# A minibinder against a Microgenomates nuclease domain

A loop phenylalanine was the landmark of this site, ringed by side chains from both helices and a strand of the binder. It belonged to the target, a Phage-Barnase-EndoU-ColicinE5/D-RelE like nuclease 3 domain-containing protein from the Microgenomates group. All structures and binding effects described here were computed, and none was checked by experiment.

Target sequence: MATLYKLYKKHIKGSPVKAIVFDFCVHVCSLTNDVAREGEFTGKKVHMKGRSVKHLYDKRPAEEFEFVMRHVEQVVKFPDRLYVNRGSKTGDFLFYKKIDEGVYLCSVEKTDETDPEDGVSRMNYIVTCFRMRKESYLNNYELLRDWKVDIPSS

Starting minibinder, 67 residues: QRYFPVEWGDYDILMPKISEAEFRAQVEAHKHKAESYSPKEKAEYERFVADALAQIRAREAEERRRQ

The predicted pose of the binder on its target:
Amino acid sequence: MATLYKLYKKHIKGSPVKAIVFDFCVHVCSLTNDVAREGEFTGKKVHMKGRSVKHLYDKRPAEEFEFVMRHVEQVVKFPDRLYVNRGSKTGDFLFYKKIDEGVYLCSVEKTDETDPEDGVSRMNYIVTCFRMRKESYLNNYELLRDWKVDIPSS
Amino acid sequence: QRYFPVEWGDYDILMPKISEAEFRAQVEAHKHKAESYSPKEKAEYERFVADALAQIRAREAEERRRQ
């Protein structure tokens, strides 16, 4: 069920740089209970917009993009660490996972929009996902949880 | 309530509540990709387009009625 990857392959791959694409919003996966608790997510569904997929497709090296599209569910469901943007009041979360020799970051926005299926859950969106080049990227984020070590909460 | 649900093949997706003109621009932009679809993919795509258009038109008609 790699539905995000399937939709990318069928509907975005091969399109010219900056071409208009359908701006669908597709369910990618659901947060685990542990992750939802640590980030105080009221809705667990995580979506990605066609615009976001297209933007990444246009900008990222092809092999990195293909890897990301195949693995984004792992990064979001089973992150090694969860961070939050210190300057954001609501929902700029960074999911961190080491896969093979690389570290992958997935930025997720928690929004005020509600899921049309239930009318109450907040929608969460993957904004971007990429291979981290420098650890200094993390300097603007506050660590909420590290599942690979036992870190007492503040 | 910025989205409405629609099916595209095996997958349920959410489309933003955009105007018919905006949606048709996306259809036109997708035309080149759609020409490469298998018969099954084309049928799935055509159903998606028809369903999305019907929902957009119904919403816009309701909005006009309230004005």
């Amino acid at each position: 069920m790699a539905t995000l990857y399937k939709l990318y392959k069928k509907h975005i791959k091969g399109s010219p740089v900056k071409a208009i694409v359908f701006d669908f919003c597709v369910h990618v996966c659901s947060l685990t209970n542990d992750v939802a608790r640590e980030g105080e997510f009221t809705g667990k569904k995580v979506h990605m917009k066609g615009r976001s997929v297209k933007h990444l497709y246009d900008k990222r090296p092809a092999e990195e993009f293909e890897f990301v599209m195949r693995h984004v569910e792992q990064v979001v469901k089973f992150p090694d660490r969860l961070y939050v943007n210190r300057g954001s009041k609501t929902g700029d979360f960074l999911f961190y996972k080491k896969i093979d020799e690389g570290v992958y970051l997935c930025s997720v926005e928690k929004t005020d929009e509600t899921d049309p299926e239930d009318g109450v859950s907040r929608m969460n969106y993957i904004v971007t996902c990429f291979r981290m080049r420098k650890e200094s990227y993390l300097n603007n984020y506050e660590l909420l949880r590290d599942w690979k070590v036992d870190i007492p909460s503040s | 309530q910025r989205y409405f649900p629609v099916e595209w093949g095996d997958y349920d997706i959410l489309m933003p509540k955009i105007s018919e003109a905006e949606f048709r621009a996306q259809v036109e932009a997708h035309k080149h990709k759609a020409e490469s679809y298998s018969p099954k993919e084309k049928a799935e795509y055509e159903r998606f387009v028809a369903d999305a258009l019907a929902q957009i038109r119904a919403r816009e008609a309701e909005e006009r009625r309230r004005q």

That phenylalanine was Phe22. To one side lay a target helix carrying Thr3, Leu7, Lys10 and His11. To the other, target Cys25 formed a backbone hydrogen bond with the binder's second strand. Each candidate was made from the running best and compared with it, and mutation labels always refer to the binder.

## Y3V

Y3V was predicted to bind far worse and was dropped. Tyr3, in the binder's first strand, had rested against target Cys25 and Tyr125, whereas the valine variant could not be placed with confidence. Valine suits a strand, but it was probably too short to fill the ring's space.

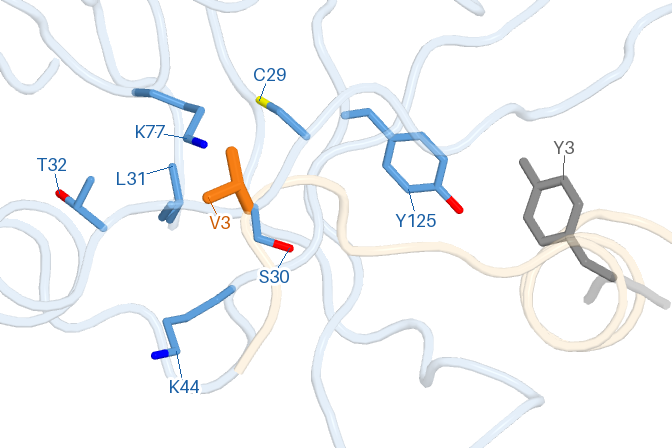
Y3V overlaid on the earlier pose near target Cys29, Leu31 and Tyr125, with the old side chain gray, the new one orange and target residues blue. The close-ups each come from a single predicted structure, whose polar contacts are dashed; the description keeps to bonds found in a majority of the models.

## Y11F

Y11F was a better predicted binder and became the running best. In the binder's second strand, Tyr11 had touched target Thr3 and Leu7. Phenylalanine kept both and also reached Lys6 and Lys10. Without a hydroxyl to accommodate, the ring may have settled more easily against the leucine and the lysines' hydrocarbon stems.

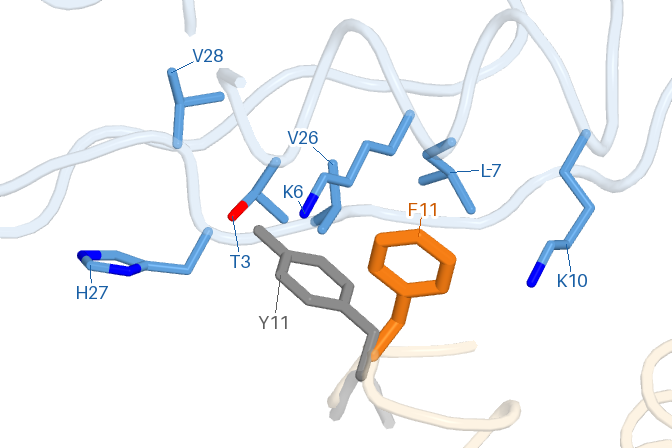
Y11F beside target Thr3, Lys6, Leu7 and Lys10.

## D12N

D12N was expected to reduce affinity sharply and was not kept. Asp12, in the binder's second strand, had only grazed target Val26, yet with asparagine no reliable binding mode emerged. The mutation removed a negative charge, but so faint a contact did not explain the result.

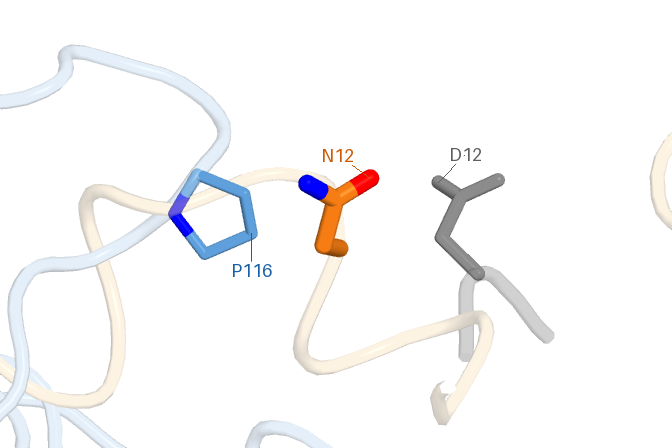
D12N overlaid on the earlier pose, with target Pro116.

## I13L

I13L underperformed badly in silico, so the running best stood. Ile13, in the binder's second strand, had lain against target Phe24 and Val26, and the leucine variant had no dependable placement. The two residues are equally large and similarly hydrophobic. Branching or strand preference may have mattered in this background, though the contacts could not establish that.

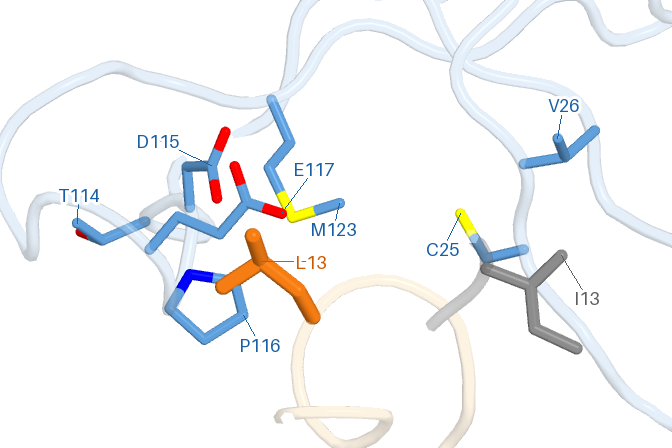
I13L overlaid on the earlier pose, with target Cys25, Val26 and Pro116.

## V27M

V27M left predicted binding about the same and was not adopted. Valine and methionine both touched target Phe22 from the binder's first helix. The longer chain found no new partner, suggesting that a small hydrophobic residue already sufficed.

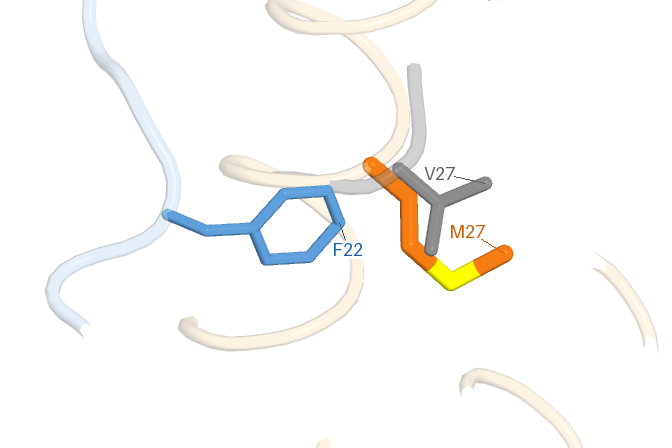
V27M next to target Phe22.

## P16H

P16H was predicted to destabilize the complex severely and was discarded. Pro16, in the binder's second strand, had sat against target Asp23, while histidine left the binder's position uncertain. Proline restricts the backbone, so it may have held this stretch in shape, something a larger, more polar ring would not do.

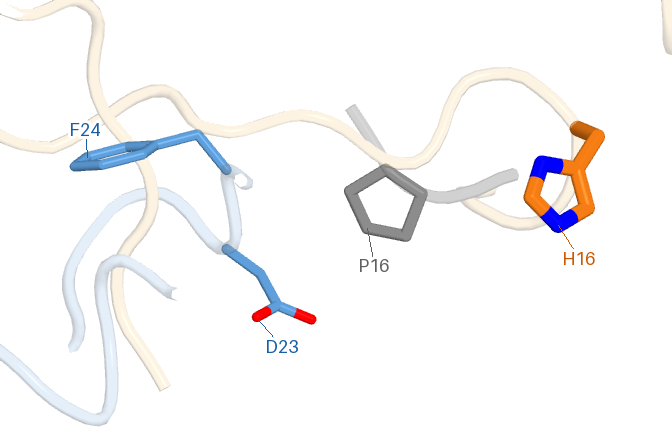
P16H overlaid on the earlier pose, near target Asp23 and Phe24.

## Y3F

Y3F performed about equally in silico, and tyrosine stayed. In the running best, binder Tyr3 lay against target Cys25, Pro116 and Met123 and hydrogen-bonded to Tyr125. Phenylalanine preserved the packing but lost the hydrogen bond. Together with Y3V, this suggested that the ring mattered more than its hydroxyl.

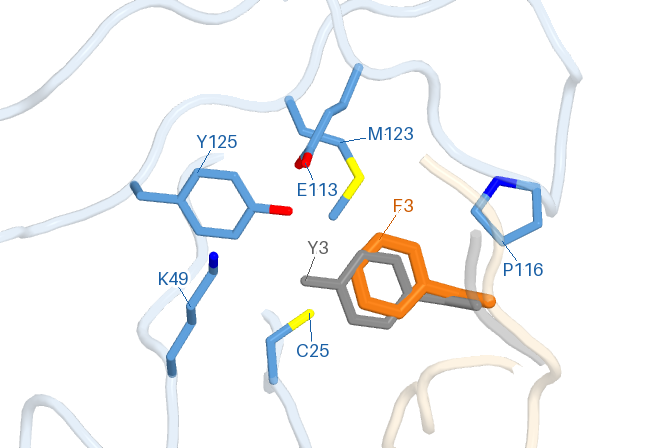
Y3F among target Cys25, Pro116, Met123 and Tyr125.

## L14Y + F23Y + V27I + E41L

This candidate was a much poorer predicted binder and was set aside. Binder Leu14 had made the backbone hydrogen bond to target Cys25 and touched Pro116. From the binder's helices, Phe23 and Val27 had met target Phe22, and Glu41 had met Lys10. No trustworthy arrangement remained to compare. Adding hydroxyls at hydrophobic contacts or removing an acid near a lysine could each have been costly, but their effects were not separated.

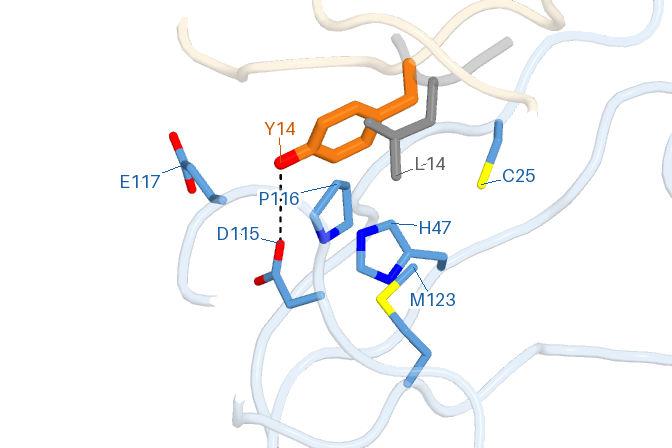
L14Y, one mutation of this candidate, near target Cys25, His47, Pro116 and Met123.

## R2D + F11L + I13L + A58Q

This combination was predicted to bind far worse and went no further. Arg2, in a binder loop, had formed a salt bridge with target Glu113. Binder Phe11 had covered the target helix, Ile13 had touched Phe24 and Val26, and Ala58 in the second helix had no lasting partner. The variant's docking was unresolved. Setting an acid opposite Glu113 and losing the ring were both plausible liabilities, but I13L had already fared poorly alone, so the cause remained open.

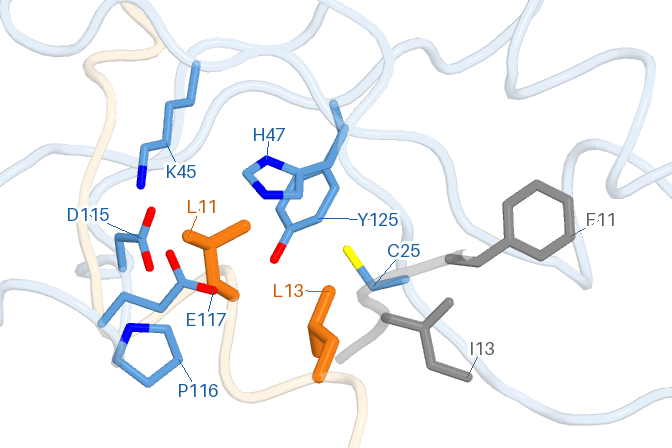
F11L and I13L overlaid on the earlier pose, with target Cys25, Pro116 and Tyr125.

## L14W

L14W made little difference to expected affinity and was not retained. Tryptophan kept the binder's backbone hydrogen bond to target Cys25 and its packing on Cys25 and Pro116, and extended to Glu117. A backbone bond needs no particular side chain, which may partly explain the tolerance. Bulk alone at position 14 thus seemed an unlikely cause of the result for the L14Y combination.

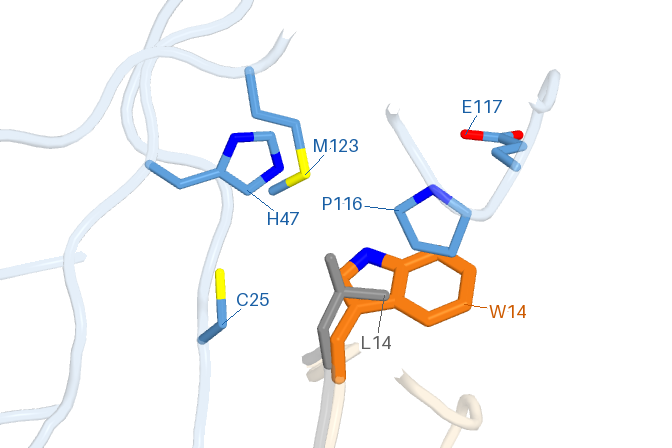
L14W beside target Cys25, Pro116 and Glu117.

## W8E

W8E was expected to reduce affinity greatly and was rejected. Trp8, in the binder's first strand, had spanned target His11 and Phe22, while the glutamate variant yielded no convincing complex. A small, charged side chain was probably a poor substitute for a broad ring between aromatic neighbors.

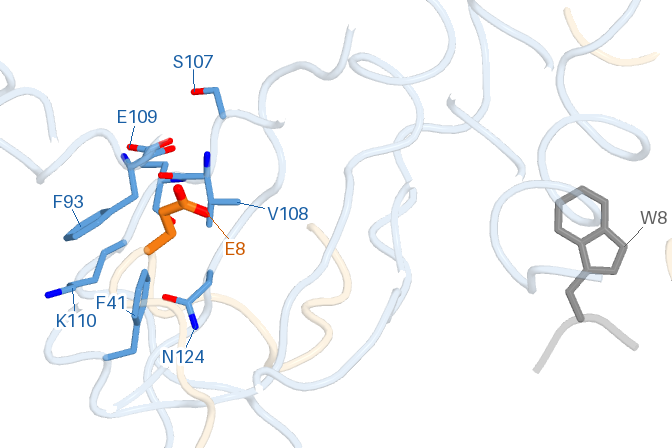
W8E overlaid on the earlier pose, with target Phe41, Phe93 and Val108.

## F11P

F11P was predicted to destabilize the complex heavily, so phenylalanine remained. Binder Phe11 had rested on target Thr3, Lys6, Leu7 and Lys10, and with proline the binding geometry was uncertain. Proline removed both the aromatic surface and a backbone hydrogen-bond donor, so the strand itself may also have suffered.

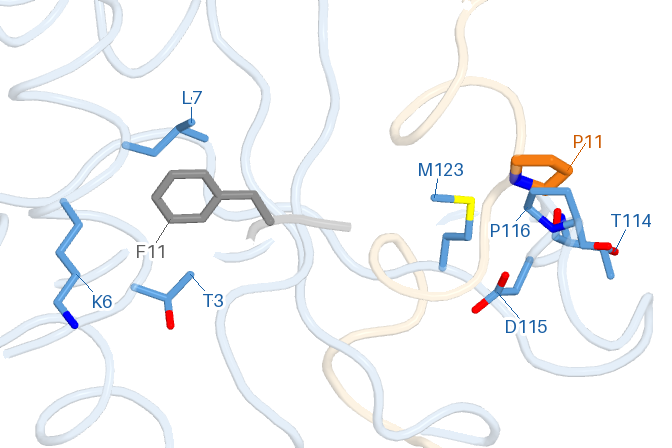
F11P overlaid on the earlier pose, with target Thr3, Lys6 and Leu7.

## M15I

M15I was a comparable predicted binder and was not carried forward. Isoleucine touched target Phe24 from the binder's second strand, as methionine had, although binder Phe11 lost contact with target Lys10. Either hydrophobic shape appeared adequate here.

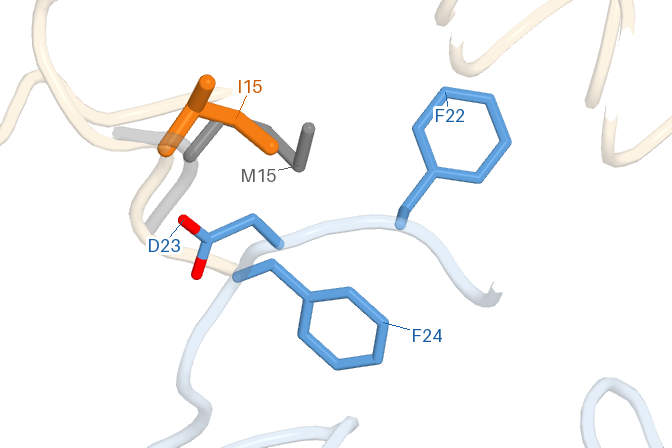
M15I near target Phe22, Asp23 and Phe24.

## E7R + I13L + K40E + K42R

This candidate outperformed the running best in silico and replaced it, with all its mutations carried forward. Binder Leu13 touched target Phe24 and Val26, just as isoleucine had. Position 7 in the first strand and positions 40 and 42 in the second helix had no persistent target contacts before or after. Elsewhere, binder Met15 and Gln26 gained packing against target Asp23.

The redistributed charges may have influenced the fold or its placement, but no single mutation could be credited. Given its poor showing alone, the effect of I13L seemed to depend on the surrounding sequence.

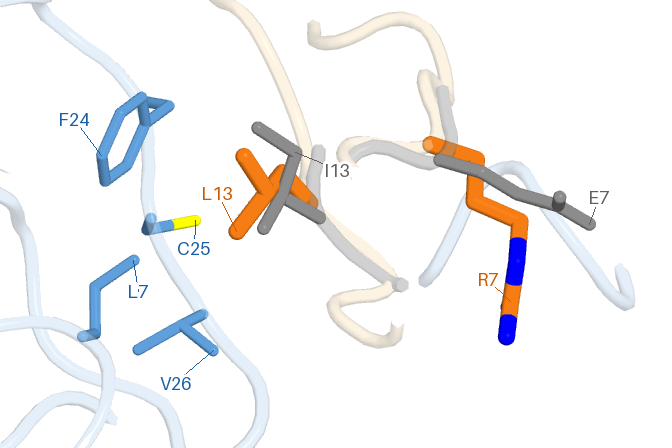
I13L and E7R with target Leu7, Phe24, Cys25 and Val26.

## L13Q

L13Q was predicted to bind much worse and was abandoned. Binder Leu13 had sat against target Phe24 and Val26, and the glutamine variant could not be docked reliably. These nonpolar neighbors presumably offered an amide nothing in exchange for the water it would shed.

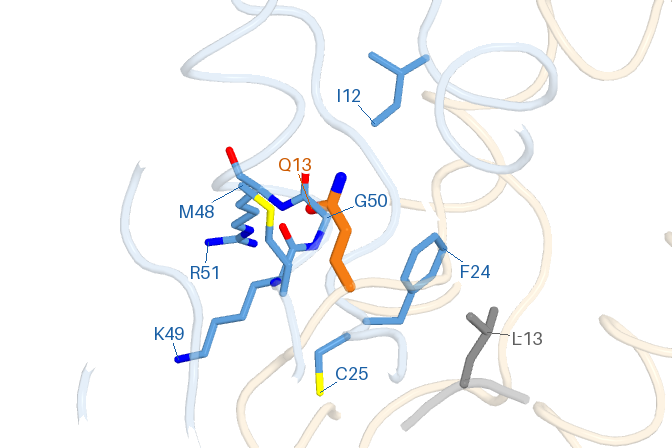
L13Q overlaid on the earlier pose, with target Ile12, Phe24 and Cys25.

## E44Y

E44Y was a far poorer predicted binder and was not kept. Glu44, in the binder's second helix, had formed a salt bridge with target Lys10. Tyrosine instead hydrogen-bonded to the backbone of target His11 and touched His11, Ser15 and Pro16. Meanwhile, binder Met15 and Gln26 lost their packing on target Asp23, and Gln26 lost its hydrogen bond to that residue's backbone. The new contacts apparently could not offset the lost charge pair and the rearranged interface.

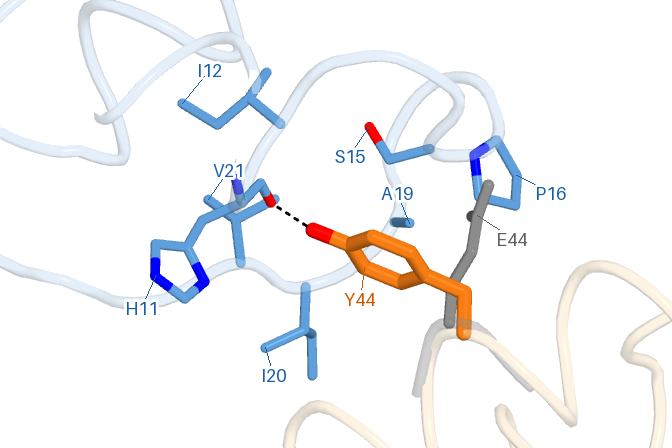
E44Y with the old binder overlaid on the new pose, near target His11, Ser15 and Pro16.

## W8H + F11Y + H32I + Y45W

These mutations together were expected to reduce affinity steeply, and none was retained. Binder Trp8 had touched target His11, Phe22 and Phe24, and Phe11 had touched Thr3, Lys6 and Leu7. From the binder's helices, His32 had met target Pro16 and Tyr45 had met Phe22. The variant had no well-defined bound position. It reversed the favorable Y11F and resized two rings around Phe22, but the individual costs were unknown.

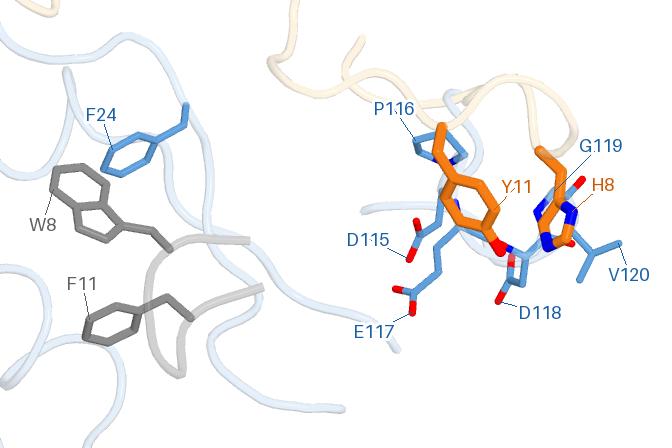
W8H and F11Y overlaid on the earlier pose, with target Phe24, Asp115 and Pro116.

## I18M

I18M was predicted to bind better and became the running best. Ile18, in a binder loop, had no regular partner, and methionine only brushed target Asp23. Binder His32 gained contact with target Ser15, while Met15 and Gln26 lost their packing on Asp23. The flexible side chain may have let the binder settle differently, but these small shifts did not clearly explain the gain.

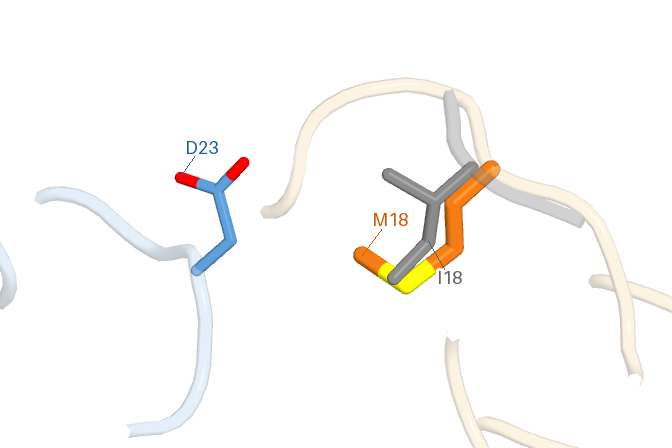
I18M near target Asp23.

## The resulting design

The best design overall carried E7R + Y11F + I13L + I18M + K40E + K42R. It was predicted to bind far better than the starting design, with a confidently modeled interface.

Final sequence: QRYFPVRWGDFDLLMPKMSEAEFRAQVEAHKHKAESYSPEERAEYERFVADALAQIRAREAEERRRQ

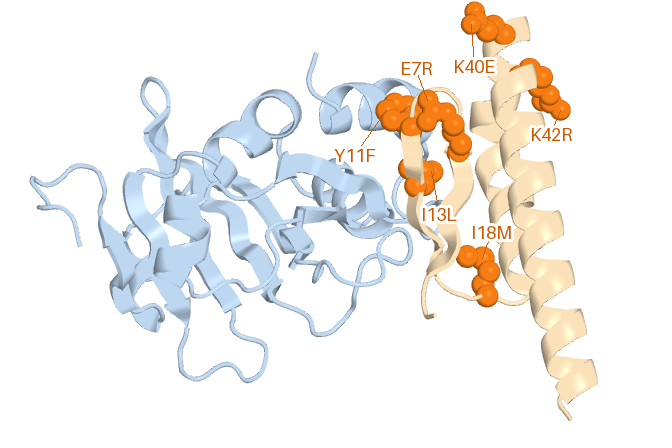
The whole final complex, with the target pale blue, the binder pale orange and side chains that differ from the start as orange spheres.

## What this target wants from a binder

The predictions favored an aromatic, largely hydrophobic surround for target Phe22, supplied by binder Trp8, Phe23, Gln26, Val27, His30, Tyr45 and Phe48. They also favored phenylalanine at binder position 11 against the target helix, and an aromatic ring at position 3 near target Cys25 and Pro116.

In the binder's second strand, positions 13 to 15 suited hydrophobic residues, with the backbone of 14 bonded to target Cys25. Positions 14 and 15, like 27, tolerated another hydrophobic shape without predicted gain, whereas the choice at 13 depended on context. Methionine was preferred at 18, for unclear reasons.

The models supported keeping binder Glu44 opposite target Lys10. Binder Arg2 also paired with target Glu113, although it was never changed alone. The predictions argued against a small side chain at binder position 3, an acid at 8, proline at 11, a polar residue at 13 and tyrosine at 44. They also counseled caution in replacing binder Asp12 or Pro16, despite their modest contacts.